# Substitutions in a nanobody against a bacterial cupin domain

The target was an (S)-ureidoglycine aminohydrolase cupin domain-containing protein from Gammaproteobacteria, and the binder was a nanobody of 119 residues. All structures and binding effects described here were computed, not measured.

Target sequence: MIKIEKPDPKKLEEIKQWEVWEKEPCTFDHDQQKTESFYIIEGKASLSTDTGINVDISAGNLVTVESGQIVHWHVHETIKKHFRFYD

Starting nanobody: QVQLVESGGGLVQAGGSLRLSCAASGYTSSIARMGWYRQAPGKERELVAGIYLDRPFTYYADSVKGRFTISRDNAKNTVYLQMNSLKPEDTAVYYCAAAEDDHGALGYWGQGTQVTVSS

Residues are numbered sequentially along each chain, without an antibody numbering scheme.

The starting design lay against the target strand running from Glu19 to Glu22. Binder Arg33, in CDR1, formed a salt bridge with target Glu19 and touched target Phe83. Framework Tyr37 and CDR2 Tyr59 hydrogen-bonded to the same glutamate. Also in CDR2, Tyr52 and Arg55 hydrogen-bonded to the strand's backbone, while Phe57 rested along it. In CDR3, His103 sat against target Trp21, His30 and Lys81, and Ala105 against target Lys34 and Phe85.

Each variant was made from, and compared with, the best design so far, called the parent.

## Pro56 to Ser and His103 to Met

The variant carrying Pro56 to Ser and His103 to Met showed better predicted binding. Methionine gave up the histidine's hydrogen bonds to target Glu36 and Lys81, kept contact with Trp21 and His30, and reached target Phe28 and Trp73. A flexible, nonpolar side chain plausibly suited this aromatic cluster. Position 56, in CDR2, had no lasting target contact before or after, though removing proline may have relaxed the loop. Both substitutions passed into the new parent.

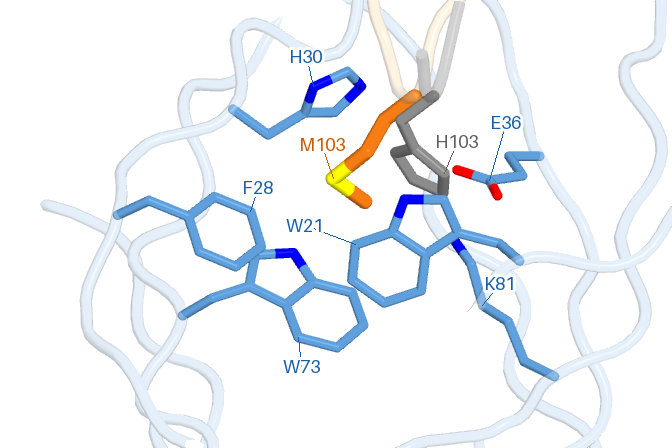
His103 to Met beside target Trp21, Phe28, His30 and Trp73, with the old side chain gray, the new one orange and target residues blue. Dashes in these pictures mark polar contacts in a single prediction; the discussion ignores those that don't recur across predictions.

## Tyr52 to Val, Phe57 to Tyr and Tyr59 to Lys

Together, Tyr52 to Val, Phe57 to Tyr and Tyr59 to Lys were likely a major setback, yielding no reliable modelled complex. The original CDR2 rings had covered target Glu19 through Glu22. Valine is much shorter than tyrosine, and lysine, although complementary in charge to Glu19, lacks a flat packing surface. Lost coverage may explain the result, and the parent was kept.

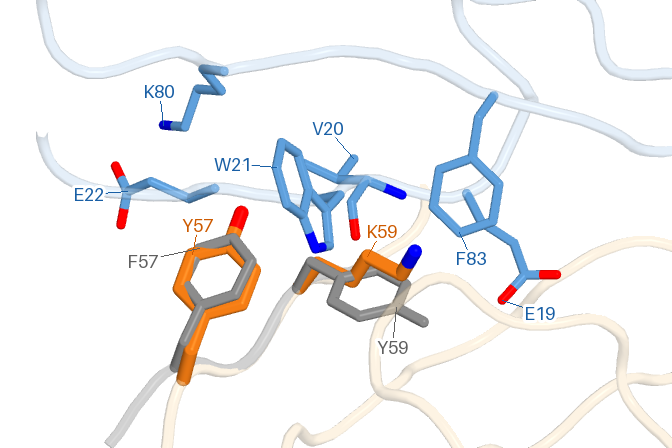
Phe57 to Tyr and Tyr59 to Lys near target Glu19 through Glu22, superimposed on the parent's pose.

## Phe57 to Met, Met103 to His and Leu106 to Lys

When introduced into the parent, Phe57 to Met, Met103 to His and Leu106 to Lys severely impaired predicted binding, leaving its placement uncertain. Histidine had been accommodated at 103 in the starting design, so suspicion fell on the other substitutions. One removed a ring from target Val20, Trp21 and Glu22. The other charged a CDR3 position that had only grazed target Glu19.

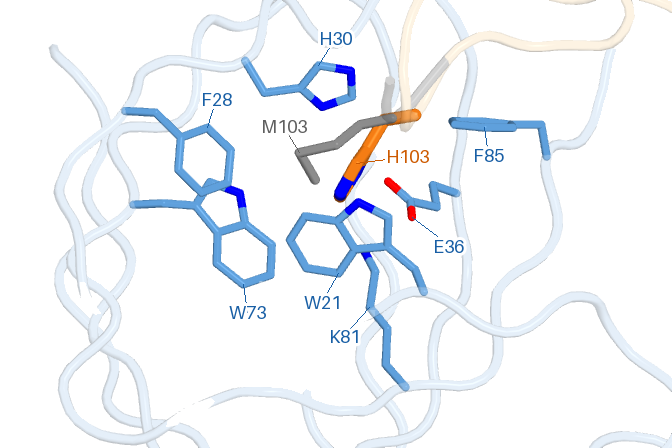
Met103 to His among target Trp21, Phe28, His30 and Trp73.

## Arg33 to Ile and Tyr59 to Ile

Arg33 to Ile with Tyr59 to Ile greatly weakened predicted binding, and no dependable pose emerged. Isoleucine can supply neither the arginine's salt bridge nor the tyrosine's hydrogen bond to target Glu19. The carboxylate would have faced a more hydrophobic surface with fewer partners, a probable cost.

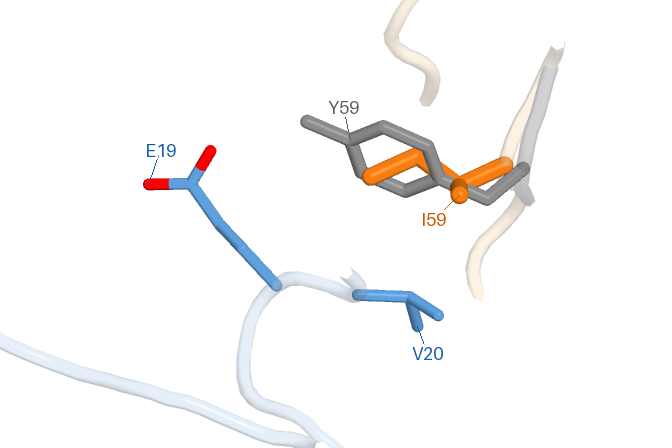
Tyr59 to Ile near target Glu19 and Val20, superimposed on the parent's pose.

## Met103 to Leu and Leu106 to Lys

Predicted binding after Met103 to Leu and Leu106 to Lys was far worse than the parent's, with no convincing complex. Branched leucine might fit less readily than methionine among target Trp21, Phe28, His30 and Trp73. However, Lys106 had now appeared in two poorly performing variants, so position 103 need not have been responsible.

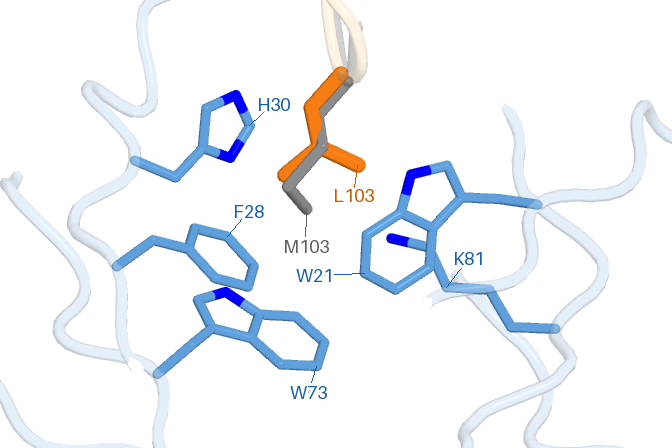
Met103 to Leu among target Trp21, Phe28, His30 and Trp73.

## Arg33 to Tyr and Asp102 to Leu

After Arg33 to Tyr and Asp102 to Leu, binding was expected to be much weaker, and the pose was unresolved. Tyrosine can donate a hydrogen bond but cannot balance the charge of target Glu19. In CDR3, Asp102 had hydrogen-bonded to target Trp21, which a leucine side chain cannot do. Either loss could have mattered.

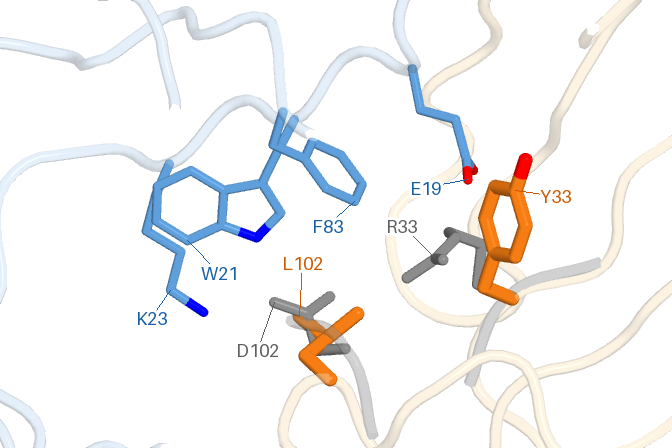
Asp102 to Leu and Arg33 to Tyr near target Glu19, Trp21, Lys23 and Phe83, superimposed on the parent's pose.

## Arg33 to Phe and Asp101 to Asn

The variant with Arg33 to Phe and Asp101 to Asn showed much poorer predicted binding and no trustworthy pose. Phenylalanine might have packed against target Phe83, but it offered no charge to Glu19. Since Asp101, in CDR3, had only brushed target His30, the missing salt bridge was the likelier cause.

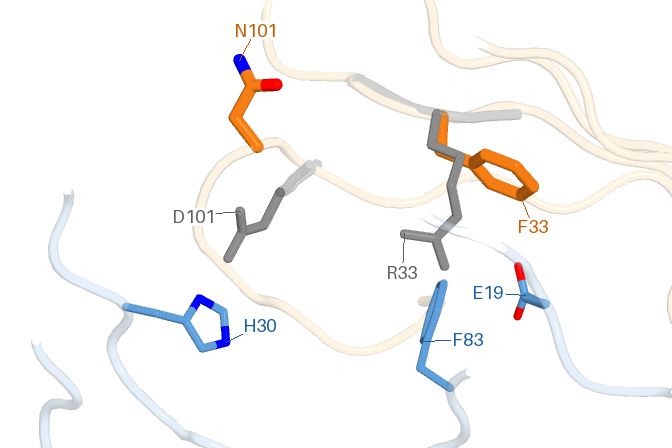
Arg33 to Phe and Asp101 to Asn near target Glu19, His30 and Phe83, superimposed on the parent's pose.

## Met103 to His and Leu106 to Asp

Met103 to His with Leu106 to Asp was likely a large step backward, as the binder could not be placed reliably. Aspartate might repel nearby target Glu19, but that would not explain the results with lysine at 106. A reason fitting both is that leucine helped support CDR3 itself, although its slight target contact could not establish this.

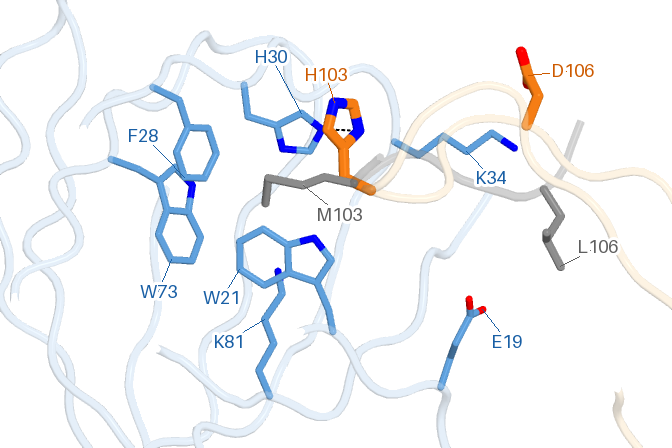
Met103 to His and Leu106 to Asp near target Glu19, Trp21, His30 and Lys34.

## Arg55 to Asp and Asp102 to Phe

Introducing Arg55 to Asp and Asp102 to Phe sharply impaired predicted binding and left no well-defined complex. Arg55 lay near the like charge of target Lys23, so reversing its charge could have relieved repulsion. Yet the substitutions removed side chains at positions that had hydrogen-bonded to target Trp21 and the Glu22 backbone, which may have outweighed any relief.

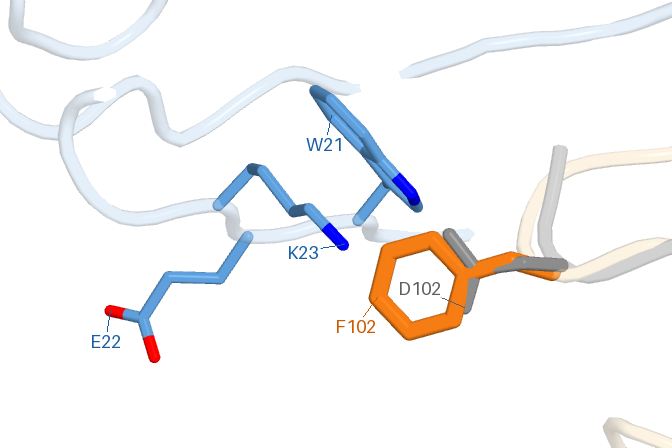
Asp102 to Phe near target Trp21, Glu22 and Lys23, superimposed on the parent's pose.

## Arg55 to Thr, Phe57 to Asp and Tyr59 to Asn

Arg55 to Thr, Phe57 to Asp and Tyr59 to Asn drastically weakened computed binding, giving no credible pose. All three shortened CDR2 side chains that had reached target Glu19 through Glu22. Small polar residues probably could not replace that packing, and Asp57 also brought negative charge toward an acidic strand.

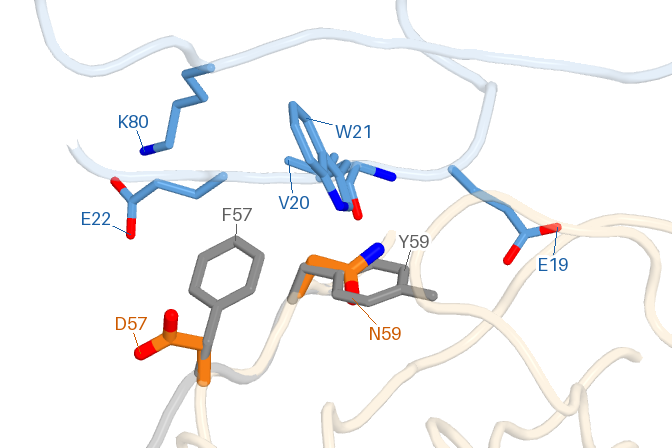
Phe57 to Asp and Tyr59 to Asn near target Glu19 through Glu22, superimposed on the parent's pose.

## Asp101 to Leu and Leu106 to His

With Asp101 to Leu and Leu106 to His, predicted binding fell far below the parent's, and the placement was again uncertain. The original residues had made only marginal contact with target His30 and Glu19, respectively, so the contacts did not explain the loss. An altered CDR3 conformation was one possibility.

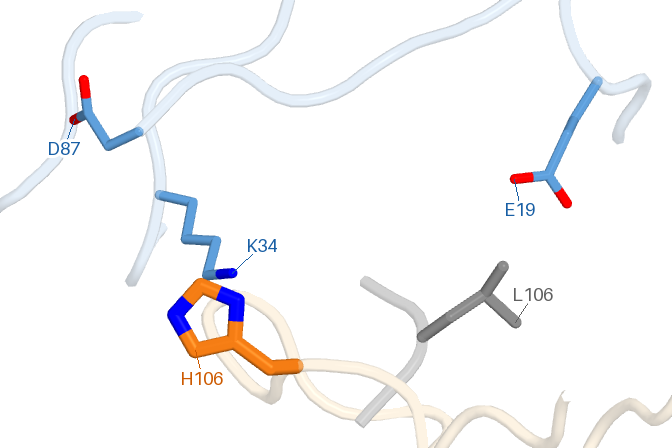
Leu106 to His near target Glu19, Lys34 and Asp87, superimposed on the parent's pose.

## Met103 to His and Ala105 to Asp

Binding after Met103 to His and Ala105 to Asp was predicted to be stronger. Asp105 retained alanine's packing against target Lys34 and Phe85 and added a salt bridge to Lys34, despite the nearby negative charge of target Asp87. His103 touched the same aromatic cluster as methionine had, and binder Asp102 gained a salt bridge to target Lys23. The added charge pairing plausibly explained the gain, though neither substitution was tested alone. This variant became the parent.

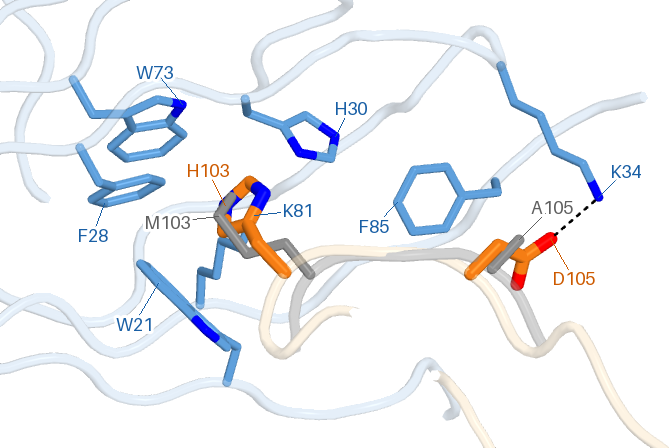
Met103 to His and Ala105 to Asp near target Trp21, His30, Lys34 and Phe85.

## Arg33 to Tyr and Phe57 to Leu

The variant combining Arg33 to Tyr and Phe57 to Leu showed far poorer predicted binding, without a reliable pose. It lacked arginine's charge opposite target Glu19, and leucine offered less surface than phenylalanine to target Val20, Trp21 and Glu22. The newly acquired Asp105 apparently could not compensate.

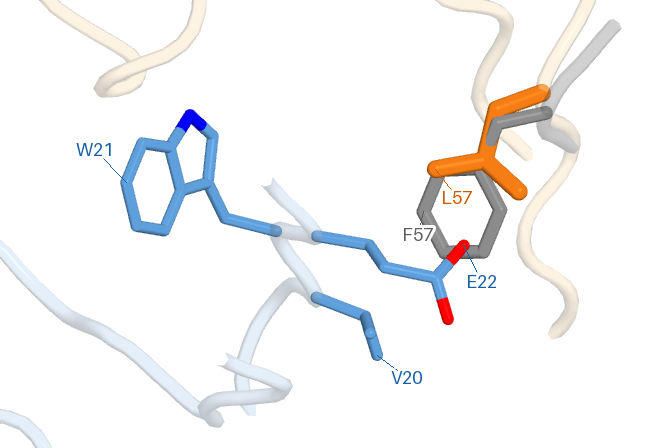
Phe57 to Leu near target Val20, Trp21 and Glu22, superimposed on the parent's pose.

## Asp101 to Tyr, His103 to Met and Gly107 to Asp

Asp101 to Tyr, His103 to Met and Gly107 to Asp were together likely an improvement. Met103 contacted the same target rings as histidine, neither Tyr101 nor Asp107 engaged the target persistently, and binder Asp102 lost its salt bridge to target Lys23. The contacts therefore did not account for the gain, which may have reflected subtler packing or CDR3 shape. All three substitutions were carried forward.

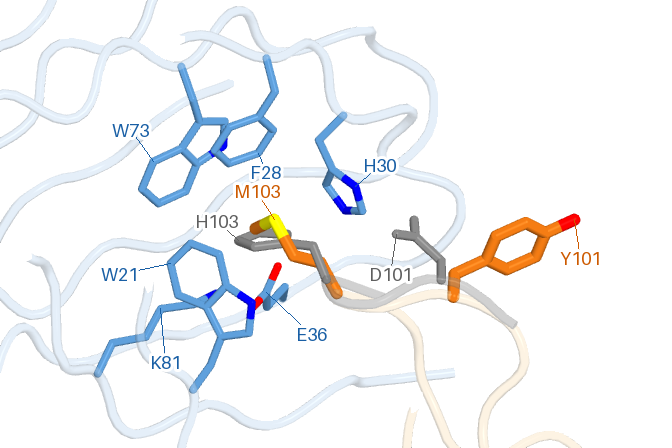
His103 to Met and Asp101 to Tyr near target Trp21, Phe28, His30 and Trp73.

## Tyr52 to Phe and Asp105 to Tyr

When made in this parent, Tyr52 to Phe and Asp105 to Tyr badly impaired predicted binding, and no dependable complex was obtained. Phenylalanine kept a ring for target Trp21 but lacked the hydroxyl that probably bonded to the Val20 backbone. Tyr105 forfeited the charge pairing with target Lys34 and may have crowded Phe85.

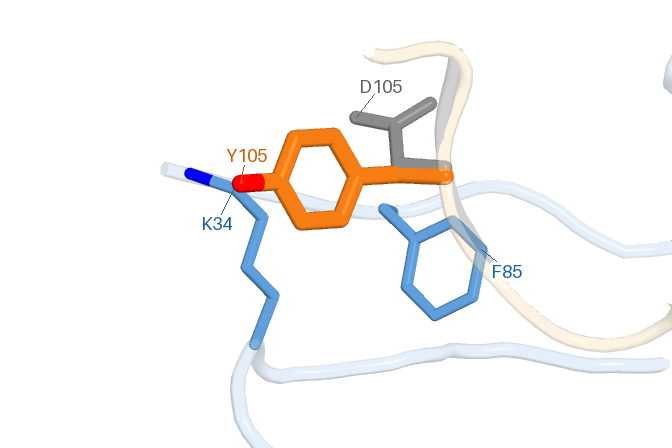
Asp105 to Tyr beside target Lys34 and Phe85.

## Arg55 to Tyr and Tyr59 to Glu

Arg55 to Tyr with Tyr59 to Glu strongly weakened predicted binding and left the pose undetermined. Tyrosine may have been unable to reproduce arginine's hydrogen bond to the target Glu22 backbone. Glu59 replaced a ring that had packed on target Glu19 and Val20, and put a like charge beside Glu19. The parent was retained.

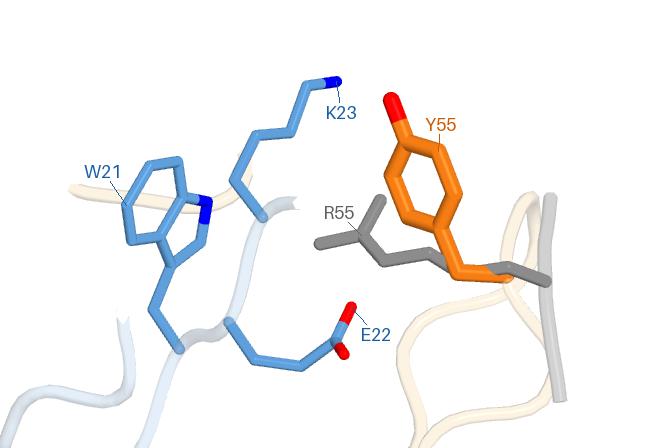
Arg55 to Tyr near target Trp21, Glu22 and Lys23, superimposed on the parent's pose.

## The best design and what the target favors

The best design carried Pro56 to Ser, Asp101 to Tyr, His103 to Met, Ala105 to Asp and Gly107 to Asp. Its predicted binding was far better than that of the starting design, and its interface was modelled with confidence.

Best sequence: QVQLVESGGGLVQAGGSLRLSCAASGYTSSIARMGWYRQAPGKERELVAGIYLDRSFTYYADSVKGRFTISRDNAKNTVYLQMNSLKPEDTAVYYCAAAEYDMGDLDYWGQGTQVTVSS

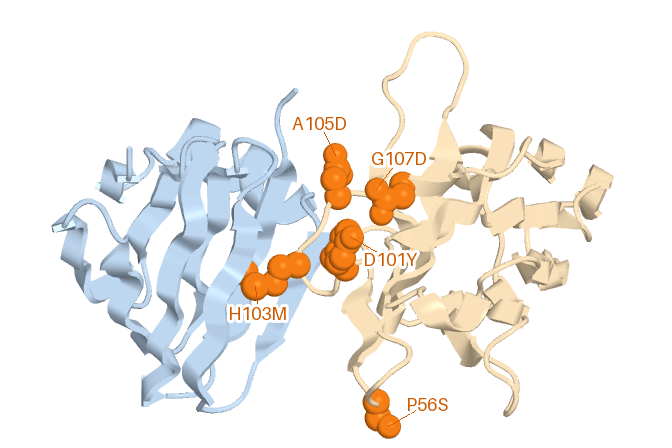
The whole final complex, with the target pale blue, the binder pale orange and side chains that differ from the start as orange spheres.

Because substitutions always came in groups, preferences at single positions are inferences. The predictions favor surrounding target Glu19 with a positive charge and hydrogen-bond donors, supplied by binder Arg33, Tyr37 and Tyr59, with framework Leu47 packing alongside. Along target Val20 to Glu22, they favor the rings of binder Tyr52 and Phe57, backbone hydrogen bonds from Tyr52 and Arg55, and a polar partner for Trp21 in Asp102.

In CDR3, they favor methionine or histidine at 103 against the target's aromatic cluster, and aspartate at 105 opposite target Lys34. They disfavor removing the charge at binder position 33, replacing the CDR2 contact residues even conservatively, making 102 hydrophobic, or putting a charged or polar residue in place of Leu106.